Designing a small binder for a KTSC domain

An exposed strand edge offers backbone hydrogen bonds, but water can satisfy those too. A binder must pair with that edge while fitting the greasy and charged side chains beside it. That is the problem posed by this KTSC domain-containing protein from Planococcaceae. All structures and effects on binding described here come from computation, not experiment.

Target sequence: MKLEHIKEILQTVSFYNTVDITQTFSKEDTDHIIVKSVKNTGVLQMTFIQTGQVVFYQSIDQAAEAVEGNLNSSTLM

Starting binder, 81 residues: SNEDEDESTKLTITVPLDGNLIVFTAVSNNWLNLDFFKEVVKILEKIKEKEKTEDKEFIEALKELKDLVKYLEEKEKKENQ

Structure prediction before any mutation:
């Protein structure tokens, strides 16, 4: 999945930060990343399901790069 | 029916793209979500045009999302009247 498409999706989730939207990226029927916007801030909360790590991004570019990197790695580790 | 906004807990849209699934879940599926889904349609249409994709599952998911947006628009119009 291309980085520019990921950026557009995350920008939209961040922009609509007053709506309770959860966005999930899945690969090969396996959920990898859950994204939500922190209400009223536009900060992206990202949960990396395989590790349980939760990271907060203020930069859409950094968030999108993290998603791209995760989705391009093997899901069967 | 007079929509009371609390009858529906979640609205989920699943879009397959390039071997990935992009899933959008809105916890409150009322008028506040309409603008978000309209933007998602614009993004997906841009992707379709730029990538020239013939992926049947992607095209069907996009059509379903467009139908949902139309449904929400008609529901919004009825509530305003």
């Amino acid at each position: 999945m291309k980085l520019e498409h990921i950026k557009e999706i995350l920008q939209t989730v961040s922009f609509y930060n007053t709506v309770d939207i959860t966005q999930t990226f899945s690969k090969e029927d396996t959920d990898h990343i859950i994204v939500k916007s922190v209400k009223n801030t536009g900060v992206l909360q990202m949960t990396f399901i395989q590790t349980g790590q939760v990271v907060f991004y203020q930069s859409i570019d950094q968030a999108a790069e993290a998603v791209e990197g995760n989705l391009n790695s093997s899901t069967l580790m | 029916s007079n929509e009371d906004e609390d009858e529906s807990t979640k609205l989920t849209i699943t879009v397959p793209l390039d071997g990935n699934l992009i899933v959008f879940t809105a916890v409150s599926n009322n008028w506040l979500n309409l603008d978000f889904f309209k933007e998602v349609v614009k993004i997906l249409e841009k992707i379709k045009e730029k990538e020239k994709t013939e992926d049947k599952e992607f095209i069907e998911a996009l059509k379903e999302l467009k139908d949902l947006v139309k449904y929400l628009e008609e529901k919004e119009k009825k509530e305003n009247q």

In the starting model, the binder's second strand pairs with the target's backbone from Asp20 to Ser26, while its first helix lies against the target's helical face. Each round makes substitutions in the binder and compares the result with the reference, the best design so far.

Q: What happens with p.Val27Phe, in the loop after the pairing strand, and p.Glu39Asn, in the first helix?

A: The variant ranks lower. Phe27 keeps valine's backbone pairing and packing with target Asp20, and Asn39 adds a hydrogen bond to target Tyr16. However, binder Leu17 loses target Met1 and binder Phe36 loses target Val13, so lost hydrophobic contact may outweigh the polar gain.

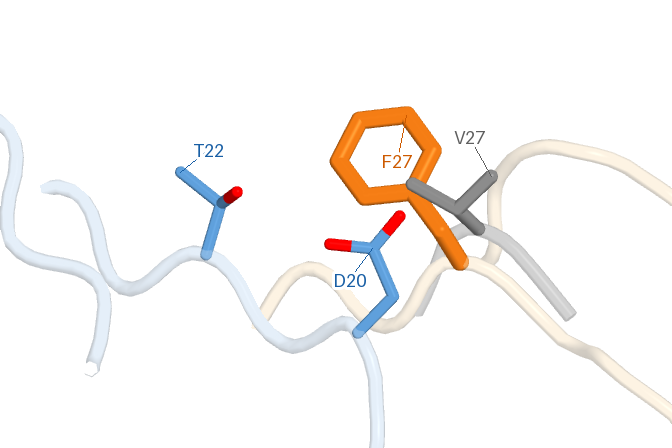
The p.Val27Phe site near target Asp20 and Thr22, with the old side chain gray, the new one orange and target residues blue. Only one of the repeated predictions is pictured each time, with dashes for its possible hydrogen bonds; the text counts only contacts that most of the models share.

Q: How do p.Val23Thr in the pairing strand, p.Asn33Leu in the first helix and p.Ala61Phe in the second fare?

A: They are predicted to be very harmful. Val23 paired with the backbone of target Thr24, Asn33 grazed target Val19 and Ile21, and Ala61 had no stable contact. The variant cannot be placed reliably, leaving the cause unclear.

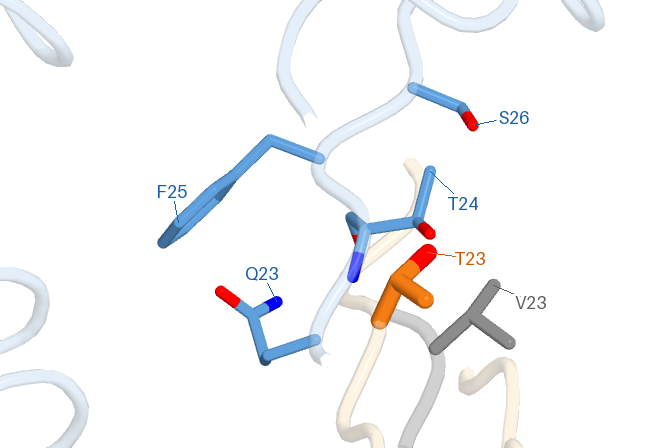
The p.Val23Thr variant overlaid on the earlier pose, beside target Gln23 to Ser26.

Q: What about p.Asp18Gly, in the loop before the pairing strand, with p.Phe24Ile, within it?

A: The design ranks about level, and the reference stays. The binder docks differently, giving up the packing of Phe24 on target Ile9 and Gln23 and the faint contact of Asp18 with target Met1. The tie therefore does not show that isoleucine fits the original site.

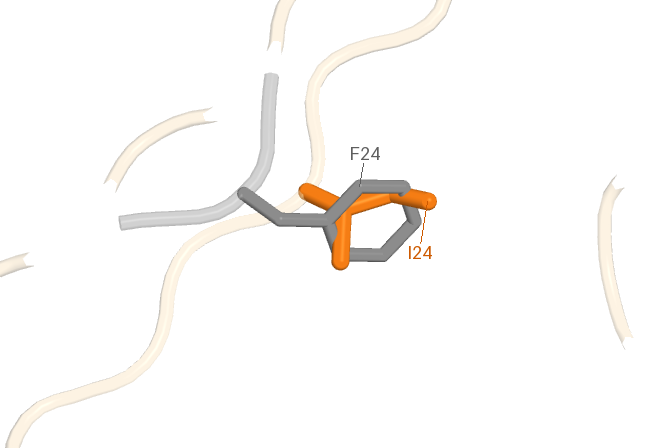
The p.Phe24Ile site, with the old binder overlaid on the new pose.

Q: How does p.Phe24Leu do alongside p.Asp35Thr in the first helix?

A: This pair ranks far lower, with no dependable docking. It alters both the ring against target Ile9 and Gln23 and the residue touching target Tyr16. Leucine lacks a flat face and threonine suits helices poorly, so either could contribute.

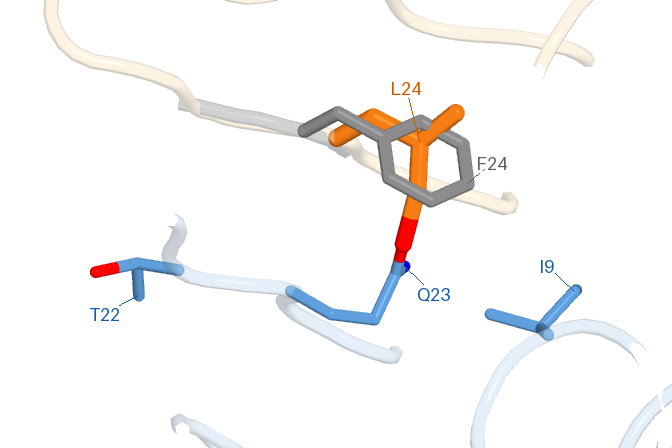
The p.Phe24Leu site with target Ile9, Thr22 and Gln23.

Q: What comes of putting rings on the first helix with p.Asp35Tyr and p.Glu39Phe?

A: The effect is predicted to be roughly neutral. Both original residues lay against target Tyr16, where rings might stack. Instead, the binder shifts and neither ring finds a lasting contact.

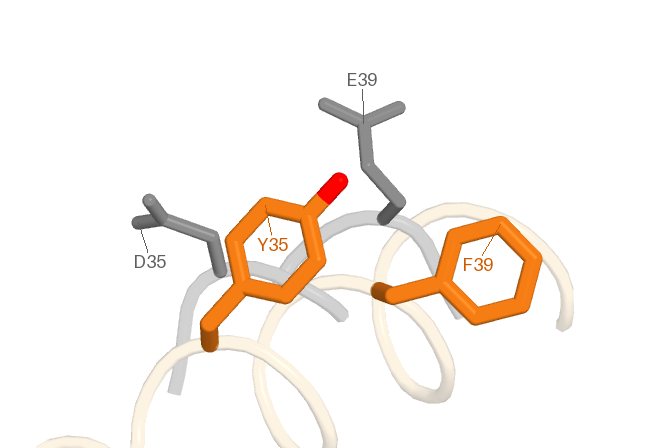
The p.Asp35Tyr and p.Glu39Phe sites, with the old binder overlaid on the new pose.

Q: What does p.Phe24His do together with p.Glu39Ile?

A: The combination is expected to hurt badly, and no trustworthy pose emerges. Histidine puts a polar ring where phenylalanine met the hydrophobic target Ile9, while isoleucine shortens the side chain facing target Tyr16. Their effects cannot be separated.

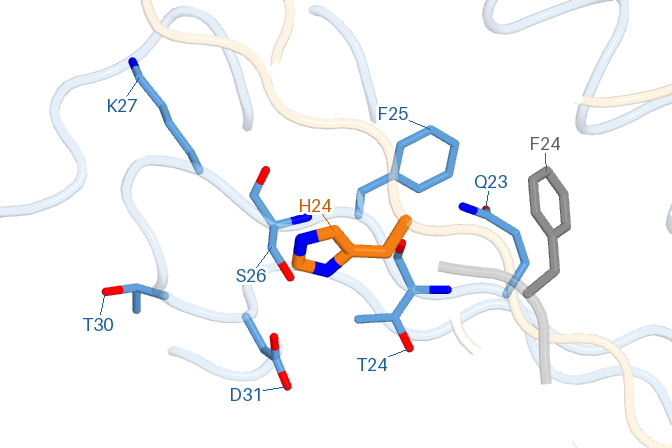
The p.Phe24His variant overlaid on the earlier pose, near target Gln23 to Lys27 and Asp31.

Q: How do the strand substitutions p.Leu17Tyr, p.Leu21Ile and p.Ala26Gly compare?

A: The variant ranks much like the reference. Leu17 touched target Met1, Leu21 paired with target Ser26, and Ala26 brushed target Asp20 and Ile21. The binder now sits differently and none of the replacements engages consistently, so the contacts do not explain the tie.

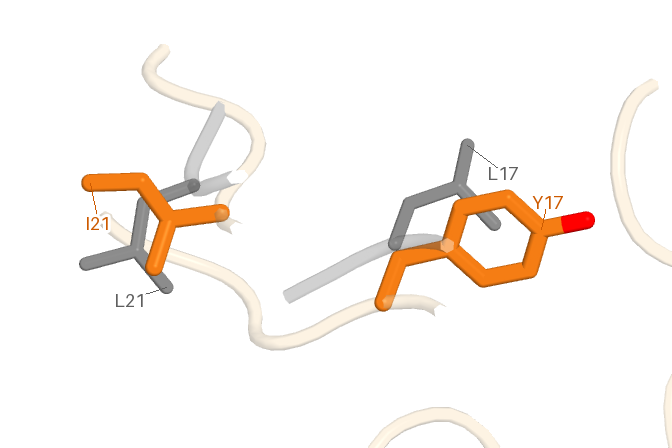
The p.Leu21Ile and p.Leu17Tyr sites, with the old binder overlaid on the new pose.

Q: What follows from p.Ile47Met and p.Lys50His, late in the first helix?

A: They are predicted to be about harmless, though no improvement. The pose changes, and both the packing of Ile47 on target His5 and the salt bridge from Lys50 to target Glu4 disappear.

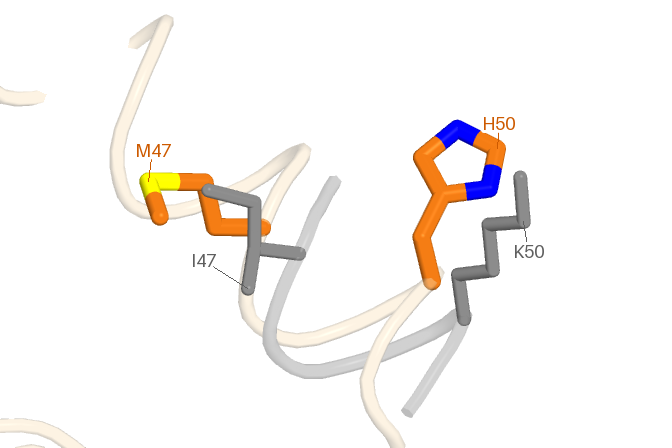
The p.Lys50His and p.Ile47Met sites, with the old binder overlaid on the new pose.

Q: What is the effect of p.Leu21Tyr and p.Val23Tyr on the pairing strand?

A: The design ranks lower. The original residues paired with the backbone of target Ser26 and Thr24, but the variant's placement is uncertain. Neighboring rings on one strand face may crowd each other.

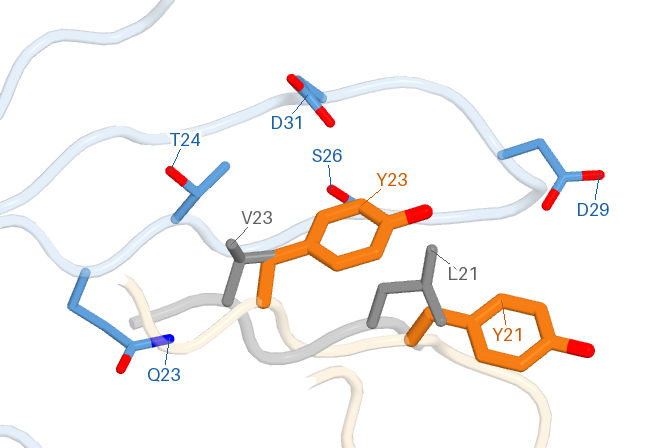
The p.Val23Tyr and p.Leu21Tyr sites near target Thr24, Ser26 and Asp31.

Q: How does p.Asn20Asp, at the start of that strand, fare with p.Phe24Met?

A: The pair is predicted to be harmful. Asp20 turns a glancing contact into a hydrogen bond with the backbone of target Met1, and Met24 still packs against target Ile9 and Gln23. Yet, as in the first round, binder Leu17 and Phe36 lose target Met1 and Val13, suggesting a looser fit.

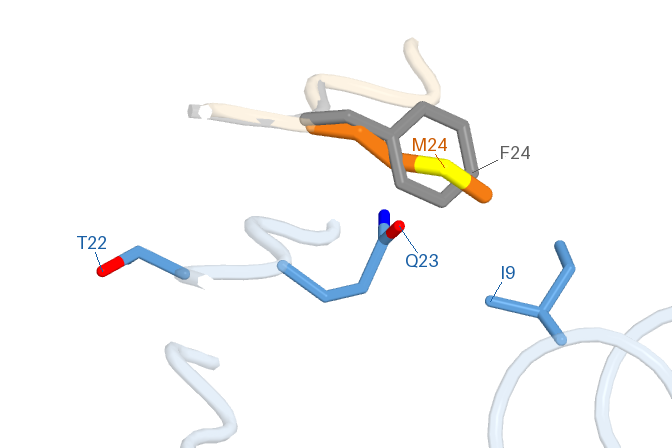
The p.Phe24Met site with target Ile9, Thr22 and Gln23.

Q: What results from p.Val23Ile in the strand and p.Leu32Lys in the first helix?

A: This variant ranks higher and becomes the reference. Ile23 keeps the backbone pairing with target Thr24 and now packs against it too, plausibly because isoleucine adds reach while keeping valine's strand-friendly branching. Lys32 largely gives up leucine's contact with target Val19, while binder Asp18 gains hydrogen bonds to target Lys2 and His5. Neither substitution can be credited alone.

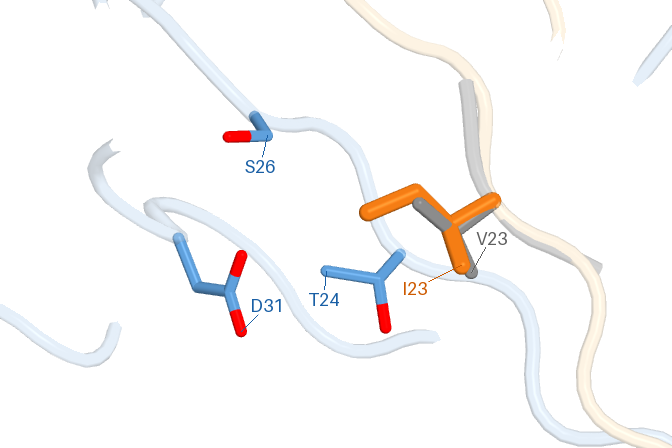
The p.Val23Ile site with target Thr24, Ser26 and Asp31.

Q: On that background, what do p.Asn20Ile, p.Val27Lys and p.Glu39Arg do?

A: They are expected to help, and all are carried forward. Asn20 touched target Met1 and hydrogen-bonded to its backbone; Ile20 trades that bond for broader packing against target Met1, Phe25, Lys27 and Leu71. Covering this largely hydrophobic patch may repay the loss of the recent Asp18 hydrogen bonds. Lys27 restores backbone pairing with target Asp20, which had faded in the reference, and brings a complementary charge. Arg39, like the glutamate, rests on target Thr12 and Tyr16.

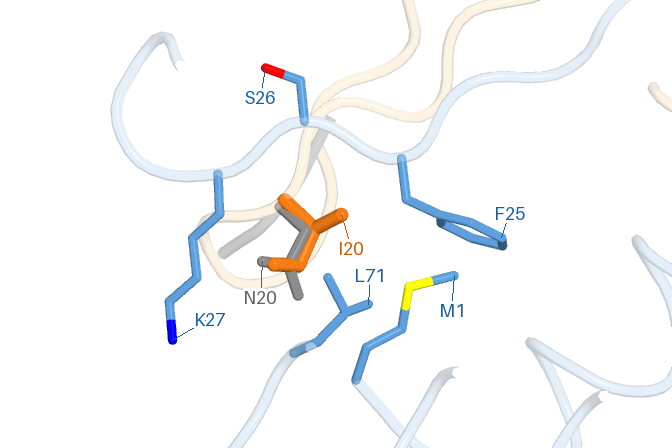
The p.Asn20Ile site with target Met1, Phe25, Lys27 and Leu71.

Q: What about p.Asp35Pro in the first helix and p.Glu79Ala in the second?

A: The pair is predicted to be helpful and joins the reference. Pro35 packs against target Tyr16, as aspartate did, and position 79 stays off the interface. Proline's nonpolar ring may suit an aromatic neighbor, but the unchanged contacts do not establish why the design improves.

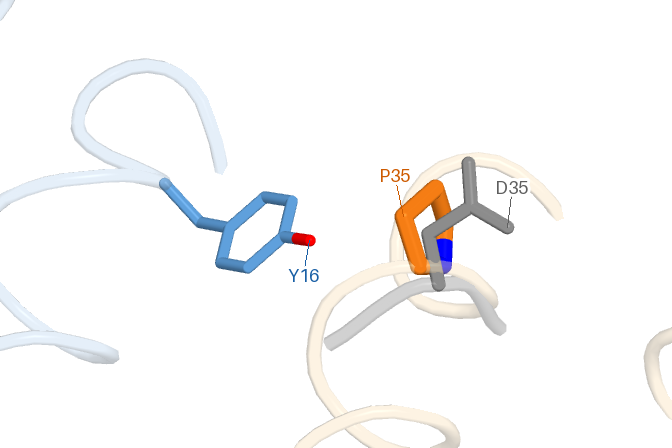
The p.Asp35Pro site beside target Tyr16.

Q: How do p.Lys10Glu, in a loop, and p.Glu57Asp, in the second helix, perform?

A: They are predicted to be harmless, with no clear gain, and are not kept. Neither position holds a contact with the target before or after.

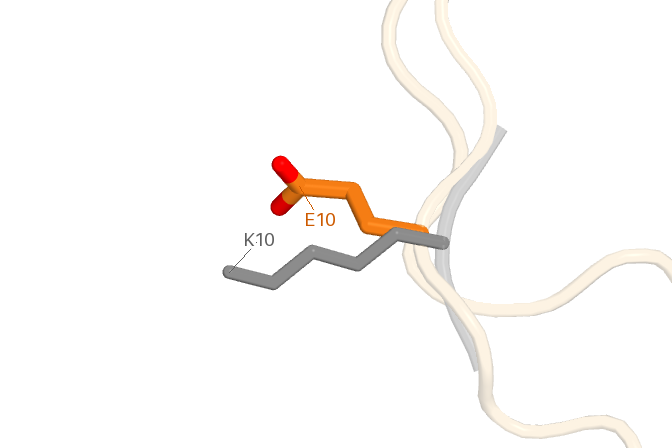
The p.Lys10Glu site, with no target residue close enough to draw.

Q: What happens with p.Leu21Met in the strand and p.Lys32Phe and p.Lys46Ile in the first helix?

A: The design ranks far lower. The binder docks differently, losing the pairing of position 21 with target Ser26 and the salt bridge from Lys46 to target Glu8. Position 32 leaves target Val19 and merely skims target Glu8 and Thr12. The added hydrophobic groups apparently find no good home.

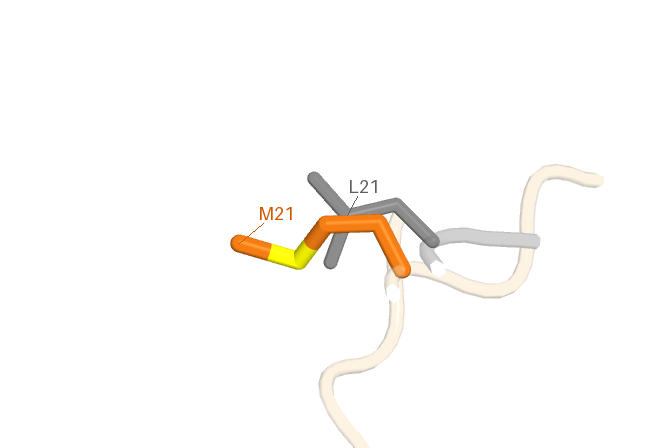
The p.Leu21Met site, with the old binder overlaid on the new pose.

Q: What does the charge reversal p.Lys50Glu do alongside p.Glu57Asp?

A: The ranking barely moves, and the reference stands. Position 57 remains out of contact, while the salt bridge to target Glu4 gives way to neighboring negative charges. That bridge seems dispensable, perhaps because water screens these charges.

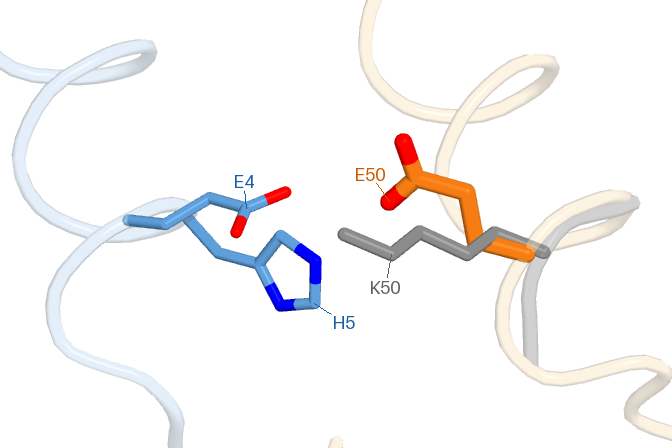
The p.Lys50Glu site with target Glu4 and His5.

Q: And p.Lys50Asp, combined with p.Ala26Asp in the pairing strand?

A: These are expected to hurt. Asp50 also sits near target Glu4, though it hydrogen-bonds to target His5, and binder Glu51 loses its salt bridge to target Lys2. Asp26 presses a charge against the hydrophobic target Ile21, which alanine only brushed. Since glutamate was tolerated at position 50, Asp26 is a reasonable but unproven suspect.

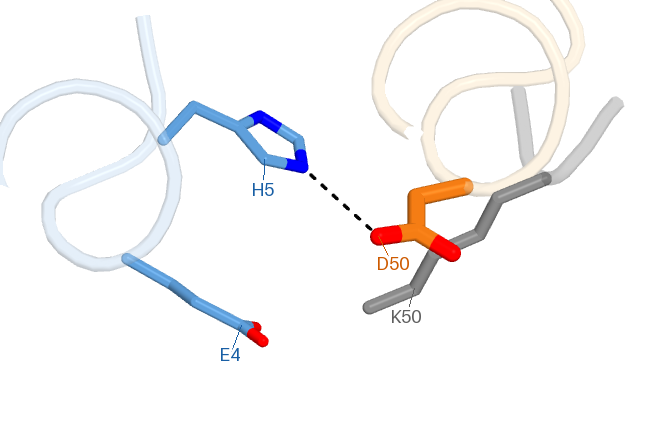
The p.Lys50Asp site with target Glu4 and His5.

Q: How do p.Ile23Leu in the strand and p.Phe36Lys and p.Arg39Gln in the first helix fare?

A: They are predicted to be strongly harmful. Leu23 keeps its backbone pairing but stops packing on target Thr24, and Gln39 loses target Thr12 and scarcely reaches Tyr16. Phe36 nestled among target Thr12, Val13, Tyr16 and Ile21. Lysine there forms hydrogen bonds to the target's backbone, but these probably cannot repay burying a charge in place of a ring.

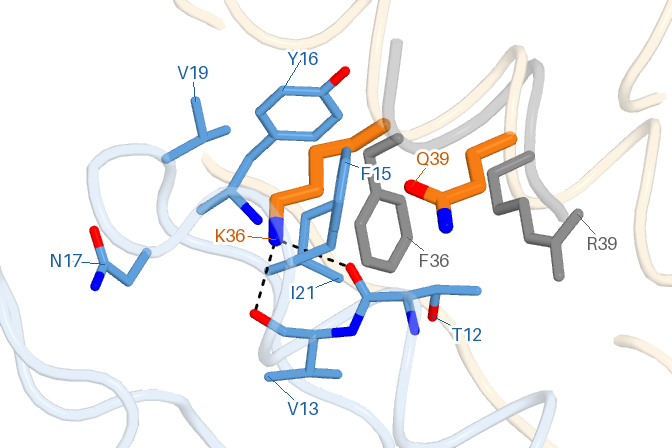
The p.Phe36Lys and p.Arg39Gln sites near target Thr12, Val13, Tyr16, Val19 and Ile21.

The best design overall comes from round 13. It ranks far higher than the start, has a confidently predicted interface, and carries p.Asn20Ile, p.Val23Ile, p.Val27Lys, p.Leu32Lys, p.Asp35Pro, p.Glu39Arg and p.Glu79Ala.

Final binder: SNEDEDESTKLTITVPLDGILIIFTAKSNNWKNLPFFKRVVKILEKIKEKEKTEDKEFIEALKELKDLVKYLEEKEKKANQ

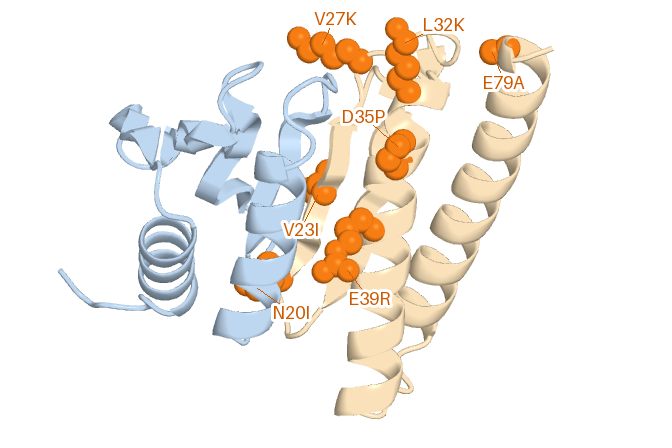
The final complex, with the target pale blue, the binder pale orange and side chains that differ from the start as orange spheres.

The predictions favor a binder that pairs through positions 21, 23, 25 and 27 with the backbone of target Ser26, Thr24, Thr22 and Asp20. Branched hydrophobic side chains suit this strand: Ile20 in the patch around target Met1, Phe25 and Leu71, Ile22 against target Ile9, and Ile23 over target Thr24. They also favor keeping binder Phe24 against target Ile9 and Gln23, and binder Phe36 among target Thr12, Val13, Tyr16 and Ile21.

Along the helix, binder Pro35 and Arg39 cover target Tyr16, and binder Ile47 meets target His5. Binder Lys46, Lys50 and Glu51 complement target Glu8, Glu4 and Lys2, although Lys50 appears replaceable. Because substitutions came in groups, the cautions are inferences: avoid charges at binder positions 26 and 36, paired bulky rings at 21 and 23, and hydrogen bonds gained at the expense of hydrophobic packing.